Side-chain swaps in a minibinder against a gammaproteobacterial DNA-binding protein

A histidine projects from a strand of the target, a DNA-binding protein from Gammaproteobacteria, offering a ring that can both pack and form hydrogen bonds. The site also takes in neighbouring strands and a helix bearing aromatic and acidic side chains. The binder has 66 residues, arranged as two helices joined by a loop. All structures and outcomes here are computed predictions, and real binding may differ.

Target sequence: MRKYSFSIVVGGKKITTDDDLFDISDALYEAGCSDAHPAAYNGTLYVNFTRNSENYAKAVMSAIADIESVSGLMCLSVDIGDVVSLSDAAELAGTTKAALSRYSKGSRGAGDFPTPLLRVDSSRPLWSWTDIAEWLAKNKIIDDELVEQARITGSINTALSIRNTNSMDVIVQFMNALNNNQKAITA

Starting binder sequence: SLEEAFAEASATRLKRMTEFFEASQIKRPKLRNGTLTDEEKQNYERKTAEVRQARTTQLEAKAALS

Predicted structure:
Amino acid sequence: MRKYSFSIVVGGKKITTDDDLFDISDALYEAGCSDAHPAAYNGTLYVNFTRNSENYAKAVMSAIADIESVSGLMCLSVDIGDVVSLSDAAELAGTTKAALSRYSKGSRGAGDFPTPLLRVDSSRPLWSWTDIAEWLAKNKIIDDELVEQARITGSINTALSIRNTNSMDVIVQFMNALNNNQKAITA
Amino acid sequence: SLEEAFAEASATRLKRMTEFFEASQIKRPKLRNGTLTDEEKQNYERKTAEVRQARTTQLEAKAALS
Repeated sequence: MRKYSFSIVVGGKKITTDDDLFDISDALYEAGCSDAHPAAYNGTLYVNFTRNSENYAKAVMSAIADIESVSGLMCLSVDIGDVVSLSDAAELAGTTKAALSRYSKGSRGAGDFPTPLLRVDSSRPLWSWTDIAEWLAKNKIIDDELVEQARITGSINTALSIRNTNSMDVIVQFMNALNNNQKAITA
Repeated sequence: SLEEAFAEASATRLKRMTEFFEASQIKRPKLRNGTLTDEEKQNYERKTAEVRQARTTQLEAKAALS
């Protein structure tokens, strides 16, 4: 058993008053989740956990189940997250933004730092945290456990996004089209 | 008055929740990267206990209004 720390962004209810926050905190406590500490920022509910569990995946999944046992609450994502800036990645890895910036520019390391996913030409590009974590572990900068947590977070966030979508029919259409492109390319 | 006691307990609970949030922000990244000190761990535990006490006090004050 180990303690795992993470936050979950929760939808289904906006937090507009202190009483909203008190009510949700009381509901989570009564559901047997004394390690749940809700907070709000600009009406967005998120819940902080320090959970004893056998592993990270069980810690996060049981926390999601506890939140969703409360009527009207629906988990949106595990935060932080699977898409990160270099500043975020440095904090998660226990290193500096300056060190990661040198790796990203190829002025240090083997020049194989991951490709950013979003805002590539901006002052704050965003990467897959899993990609950065895997690269850092390959280069012996972080432990494999942190990589495994990054993979699990990304997988859970993808699962939540798919489960929560109102657009599954459209997603399936795009997936079929993408698969057909792969068949055409590889044929 | 009972209404004033409930209002004070509510303000205290919100303050303790805010203090706990701040302690959690310090703890969370340091736990992940292995740099959390014993002092920081003890501070987090104190803030957790204070939130629980503030909750109990507020719920008692609310019940007294009923």

Each trial modifies the working design, the best variant up to that point.

Trial 1 applies F20S/S24F/R32L/Q58Y to the starting binder, and predicted affinity falls. Beforehand, binder Phe20, Arg32 and Gln58 rest against target His37, Leu92 and Phe22, respectively, while binder Ser24 grazes target Asn48. The variant cannot be placed reliably, so its contacts are unknown and no single swap can be blamed.

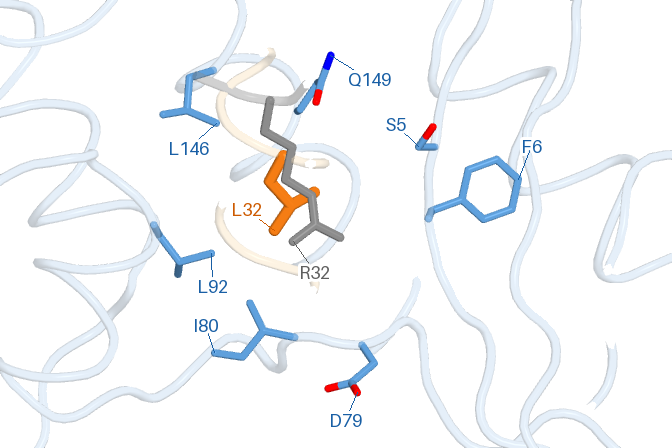
R32L near target Ser5, Leu92 and Leu146, with the old side chain gray, the new one orange and target residues blue. Dashes in these pictures mark polar contacts in a single prediction; the description keeps to bonds found in a majority of the models.

In trial 2, F20G raises predicted affinity sharply. Binder Phe20, on the first helix, lies against target His37, whereas glycine hardly reaches it. Binder Phe21 and Ser24 now meet that histidine, and Phe21 also gains target Pro38. The bulky ring probably kept its neighbours from settling onto the strand. This variant becomes the working design.

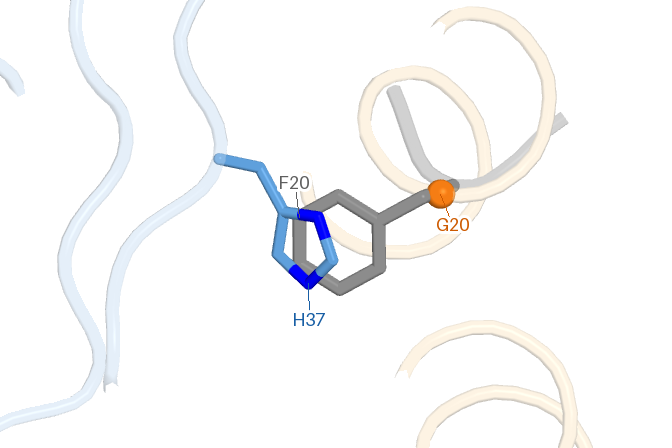
F20G beside target His37.

Trial 3, K27V, leaves predicted affinity about level. Binder Lys27 hydrogen-bonds to target Thr50, which a valine side chain cannot do. Several other contacts lapse, but new packing of binder Leu31 on target Tyr4 and binder Tyr44 on target Thr50 may compensate. The swap is not kept.

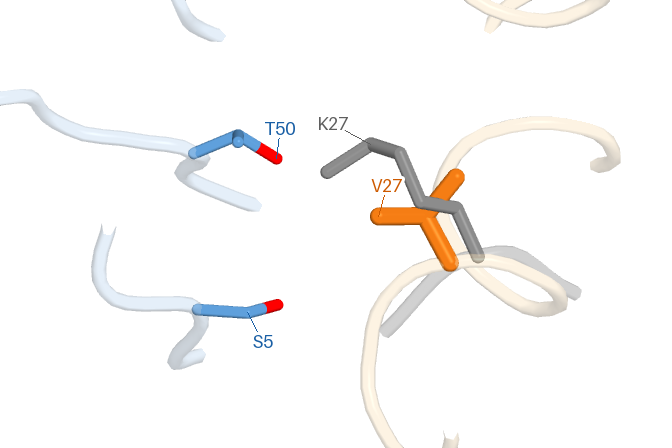
K27V with target Ser5 and Thr50.

With M17Y/Q25I/R28H/L31S in trial 4, predicted affinity falls steeply. Binder Met17 lies across target Leu21 and Phe22, and tyrosine trades Phe22 for Ser25. Binder Ile25 loses the glutamine's hydrogen bond to target Asn48, His28 gives up the arginine's strand contacts, and Ser31 lacks the leucine's packing on target Lys3 and Ser5. The binder shifts, plausibly because its hold on both helix and strands is disturbed.

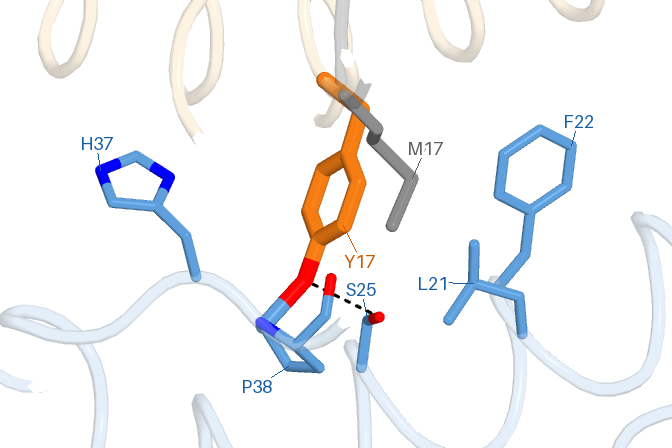
M17Y among target Leu21, Phe22, Ser25, His37 and Pro38.

Trial 5 introduces P29R, and predicted affinity hardly moves. At the end of the binder's first helix, arginine turns a glancing contact with target Glu91 into a salt bridge, and the adjoining loop gains contacts. Lost hydrogen bonds from binder Lys27 to target Thr50 and binder Arg28 to target Tyr46 may cancel the benefit. The working design retains proline.

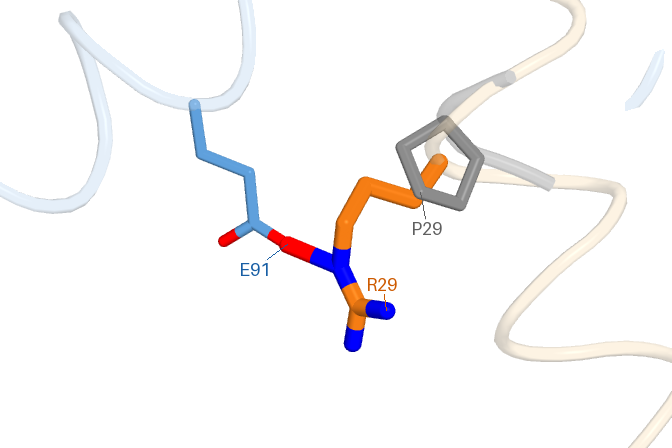
P29R next to target Glu91.

Trial 6 combines L14A/K27V/P29E/T56E, with essentially no change in predicted affinity. Binder Ala14 keeps the leucine's contact with target Phe22 but loses Asp18, and binder Val27 again drops the bond to target Thr50. Binder Glu29 brings a like charge near target Glu91, while position 56 makes no lasting contact either way. These apparent costs are tolerated together, but the set is not carried forward.

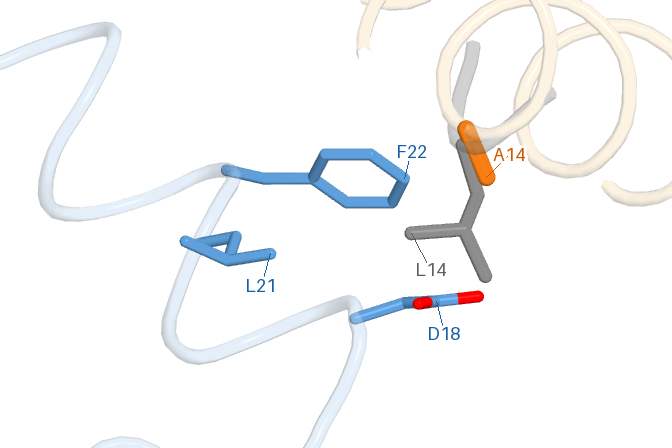
L14A with target Asp18, Leu21 and Phe22.

After E4K/R28V/R52T/S66N in trial 7, predicted affinity holds steady. Binder Val28 forfeits the arginine's hydrogen bonds to target Ser7 and Tyr46, yet still covers Ser5 and Phe6 and adds Asn48, suggesting that compact packing can suffice here. Binder Thr52 loses a bond to the backbone of target Ser34, and binder positions 4 and 66 stay out of steady contact. The working design is unchanged.

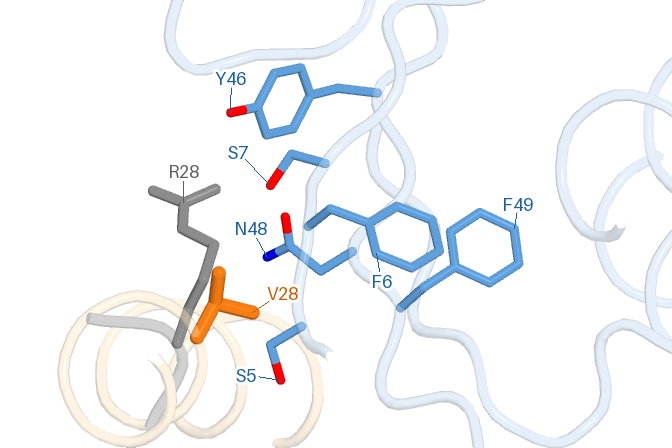
R28V among target Ser5, Phe6, Ser7, Tyr46 and Asn48.

Trial 8 makes the single swap Y44K, and predicted affinity falls. Tyr44, on the binder's second helix, leans on target His37 and hydrogen-bonds to Thr50. Lysine preserves the bond but not the histidine contact, and the binder moves, taking its Arg28 off target Ser5 and Phe6. The aromatic ring seems to supply support that the hydrogen bond alone cannot.

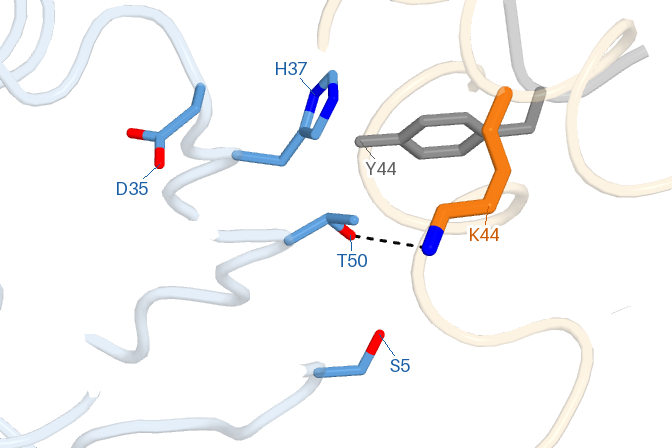
Y44K with target Ser5, Asp35, His37 and Thr50.

In trial 9, L14V/Y44Q/T48N/R52T brings a large fall in predicted affinity. Binder Val14 keeps the leucine's partners. Binder Gln44 and Asn48 both hydrogen-bond to target His37, but neither packs against it as its predecessor does, and binder Thr52 loses the bond to target Ser34. The pose changes. Poorer packing around the histidine would agree with trial 8, although the swaps are not separated.

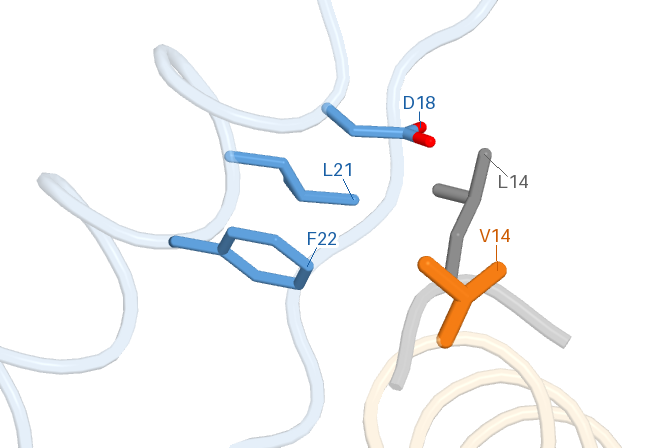
L14V facing target Asp18, Leu21 and Phe22.

Trial 10 tests K62E, and predicted affinity falls markedly. Lys62, late in the binder's second helix, only brushes target Asp23, and glutamate finds no stable partner. Even so, the binder shifts and its Phe21 leaves target His37, Pro38 and Tyr41. The direct contacts do not explain so large an effect; repulsion from the acidic target helix is one possibility.

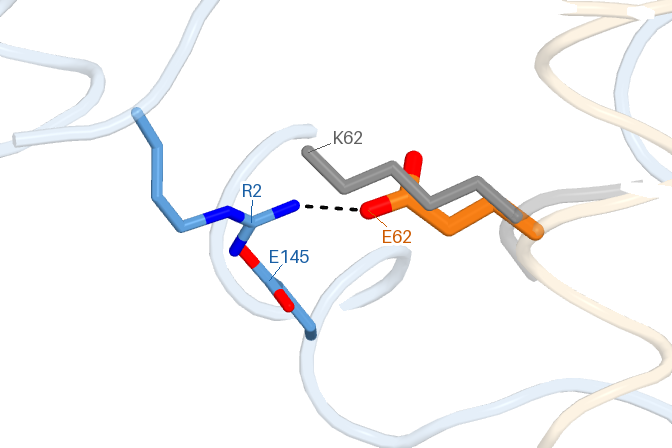
K62E with target Arg2 and Glu145, the old binder laid onto the new pose.

Under M17H/F21Y/R55N/L59N in trial 11, predicted affinity falls a long way. In the working design, Met17 covers target Leu21 and Phe22, and binder Phe21 sits among target His37, Pro38, Ala39, Tyr41, Tyr46 and Asn48. Binder Arg55 forms salt bridges with target Asp26 and Glu30, with binder Leu59 also against Asp26. The variant has no dependable pose. Added polarity at hydrophobic contacts and the lost positive charge could both contribute.

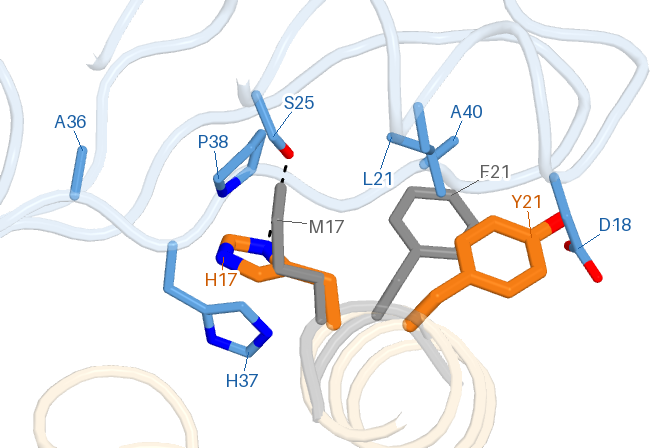
F21Y and M17H near target Leu21, Ser25, His37 and Pro38, the old binder laid onto the new pose.

Trial 12 joins K27V/R28V/P29R/T48H, and predicted affinity rises. Binder Val27 bonds through its backbone to target Ser5, binder Val28 lies on target Ser5, Phe6 and Asn48, and binder Arg29 pairs with target Glu91. Binder His48 keeps the threonine's packing and hydrogen bond with target His37, adding contact with Asp35 and a bond to the Ser34 backbone. The first three swaps each appeared in trials with little net effect, so the gain may come from His48 or from the combination. All four enter the working design.

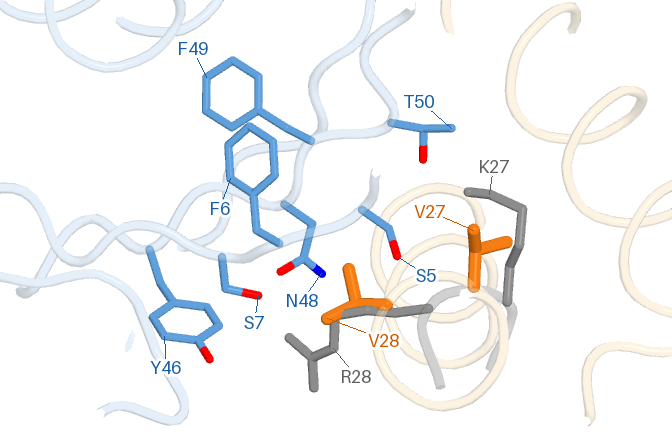
R28V and K27V against target Ser5, Phe6, Asn48 and Thr50.

In trial 13, R29D leaves predicted affinity much the same. Aspartate abandons the arginine's salt bridge and packing with target Glu91, while binder Gln25 and Arg52 gain hydrogen bonds to target Asn48 and Tyr29. As in trial 5, the bridge appears to matter little overall. Arginine stays.

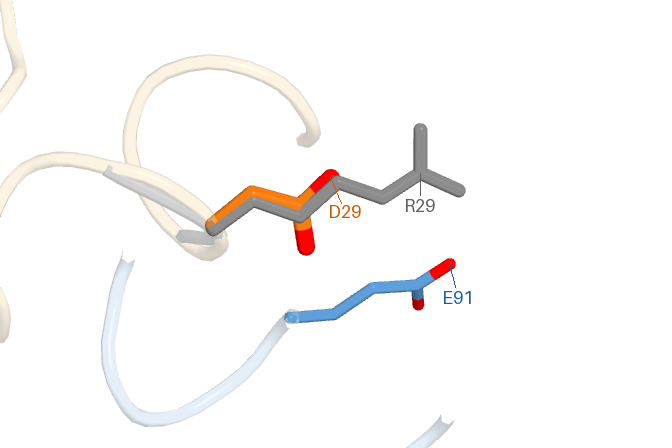
R29D beside target Glu91.

Trial 14 carries F21R/R29L/Y44R/Q58I, and predicted affinity falls heavily. The swaps remove the binder's Phe21 and Tyr44 rings from target His37, along with the bridge to target Glu91 and a faint contact between binder Gln58 and target Phe22. No trustworthy pose emerges. Replacing the rings with charged side chains is the likeliest cause, though it is not isolated.

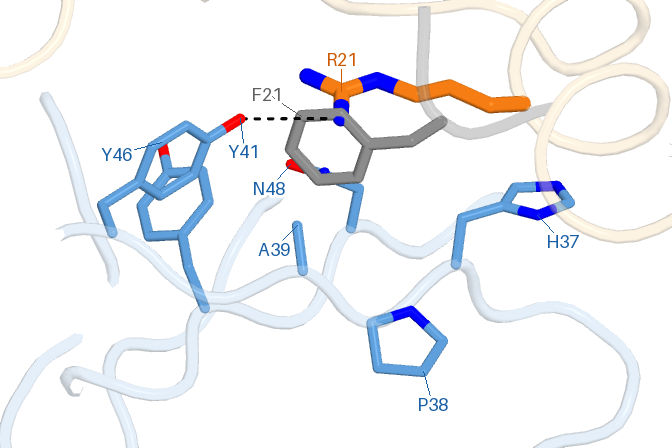
F21R among target His37, Pro38, Ala39, Tyr41, Tyr46 and Asn48.

With R13V in trial 15, predicted affinity falls sharply. Valine on the binder's first helix still touches target Phe22 but cannot reproduce the arginine's salt bridge to Asp26. Binder Arg55 also loses target Tyr29 and Glu30, suggesting that Arg13 helps seat both binder helices against this acidic patch.

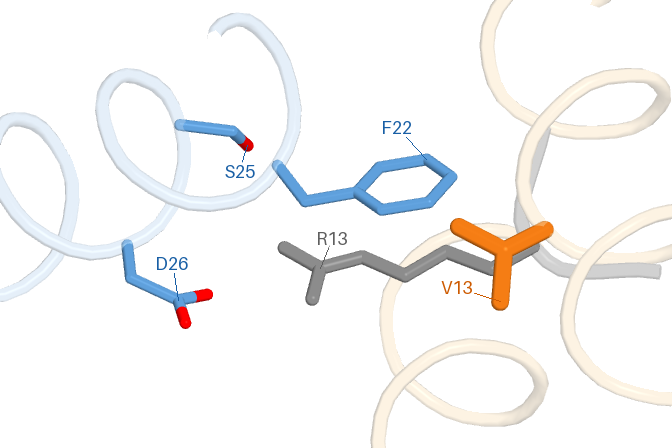
R13V with target Phe22, Ser25 and Asp26.

The best variant overall is that of trial 12, which carries F20G/K27V/R28V/P29R/T48H. Its modelled interface is confident, and its predicted affinity is far above that of the start.

Final binder sequence: SLEEAFAEASATRLKRMTEGFEASQIVVRKLRNGTLTDEEKQNYERKHAEVRQARTTQLEAKAALS

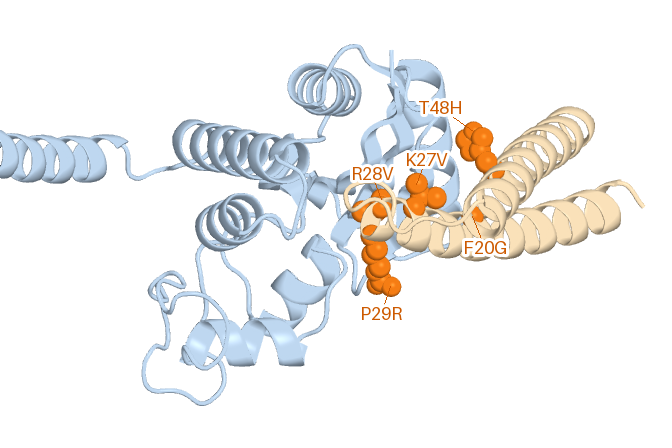
The final complex, with the target pale blue, the binder pale orange and side chains that differ from the start as orange spheres.

The predictions favor a binder that fits closely around target His37. That means glycine in place of a bulky ring at binder position 20, the only gain traced to a single swap, with aromatic Phe21 and Tyr44 alongside. His48 is favored as a set with Val27, Val28 and Arg29, although position 29 tolerates either charge. Against the target's acidic helix, the preferred binder keeps positive Arg13 and Arg55 for salt bridges and hydrophobic Met17 for packing; the evidence for Arg55, Met17 and Phe21 comes from combined swaps. The predictions argue against restoring phenylalanine at binder position 20, replacing the rings at 21 and 44 with flexible polar or charged side chains, removing the charge at 13, or placing glutamate at 62.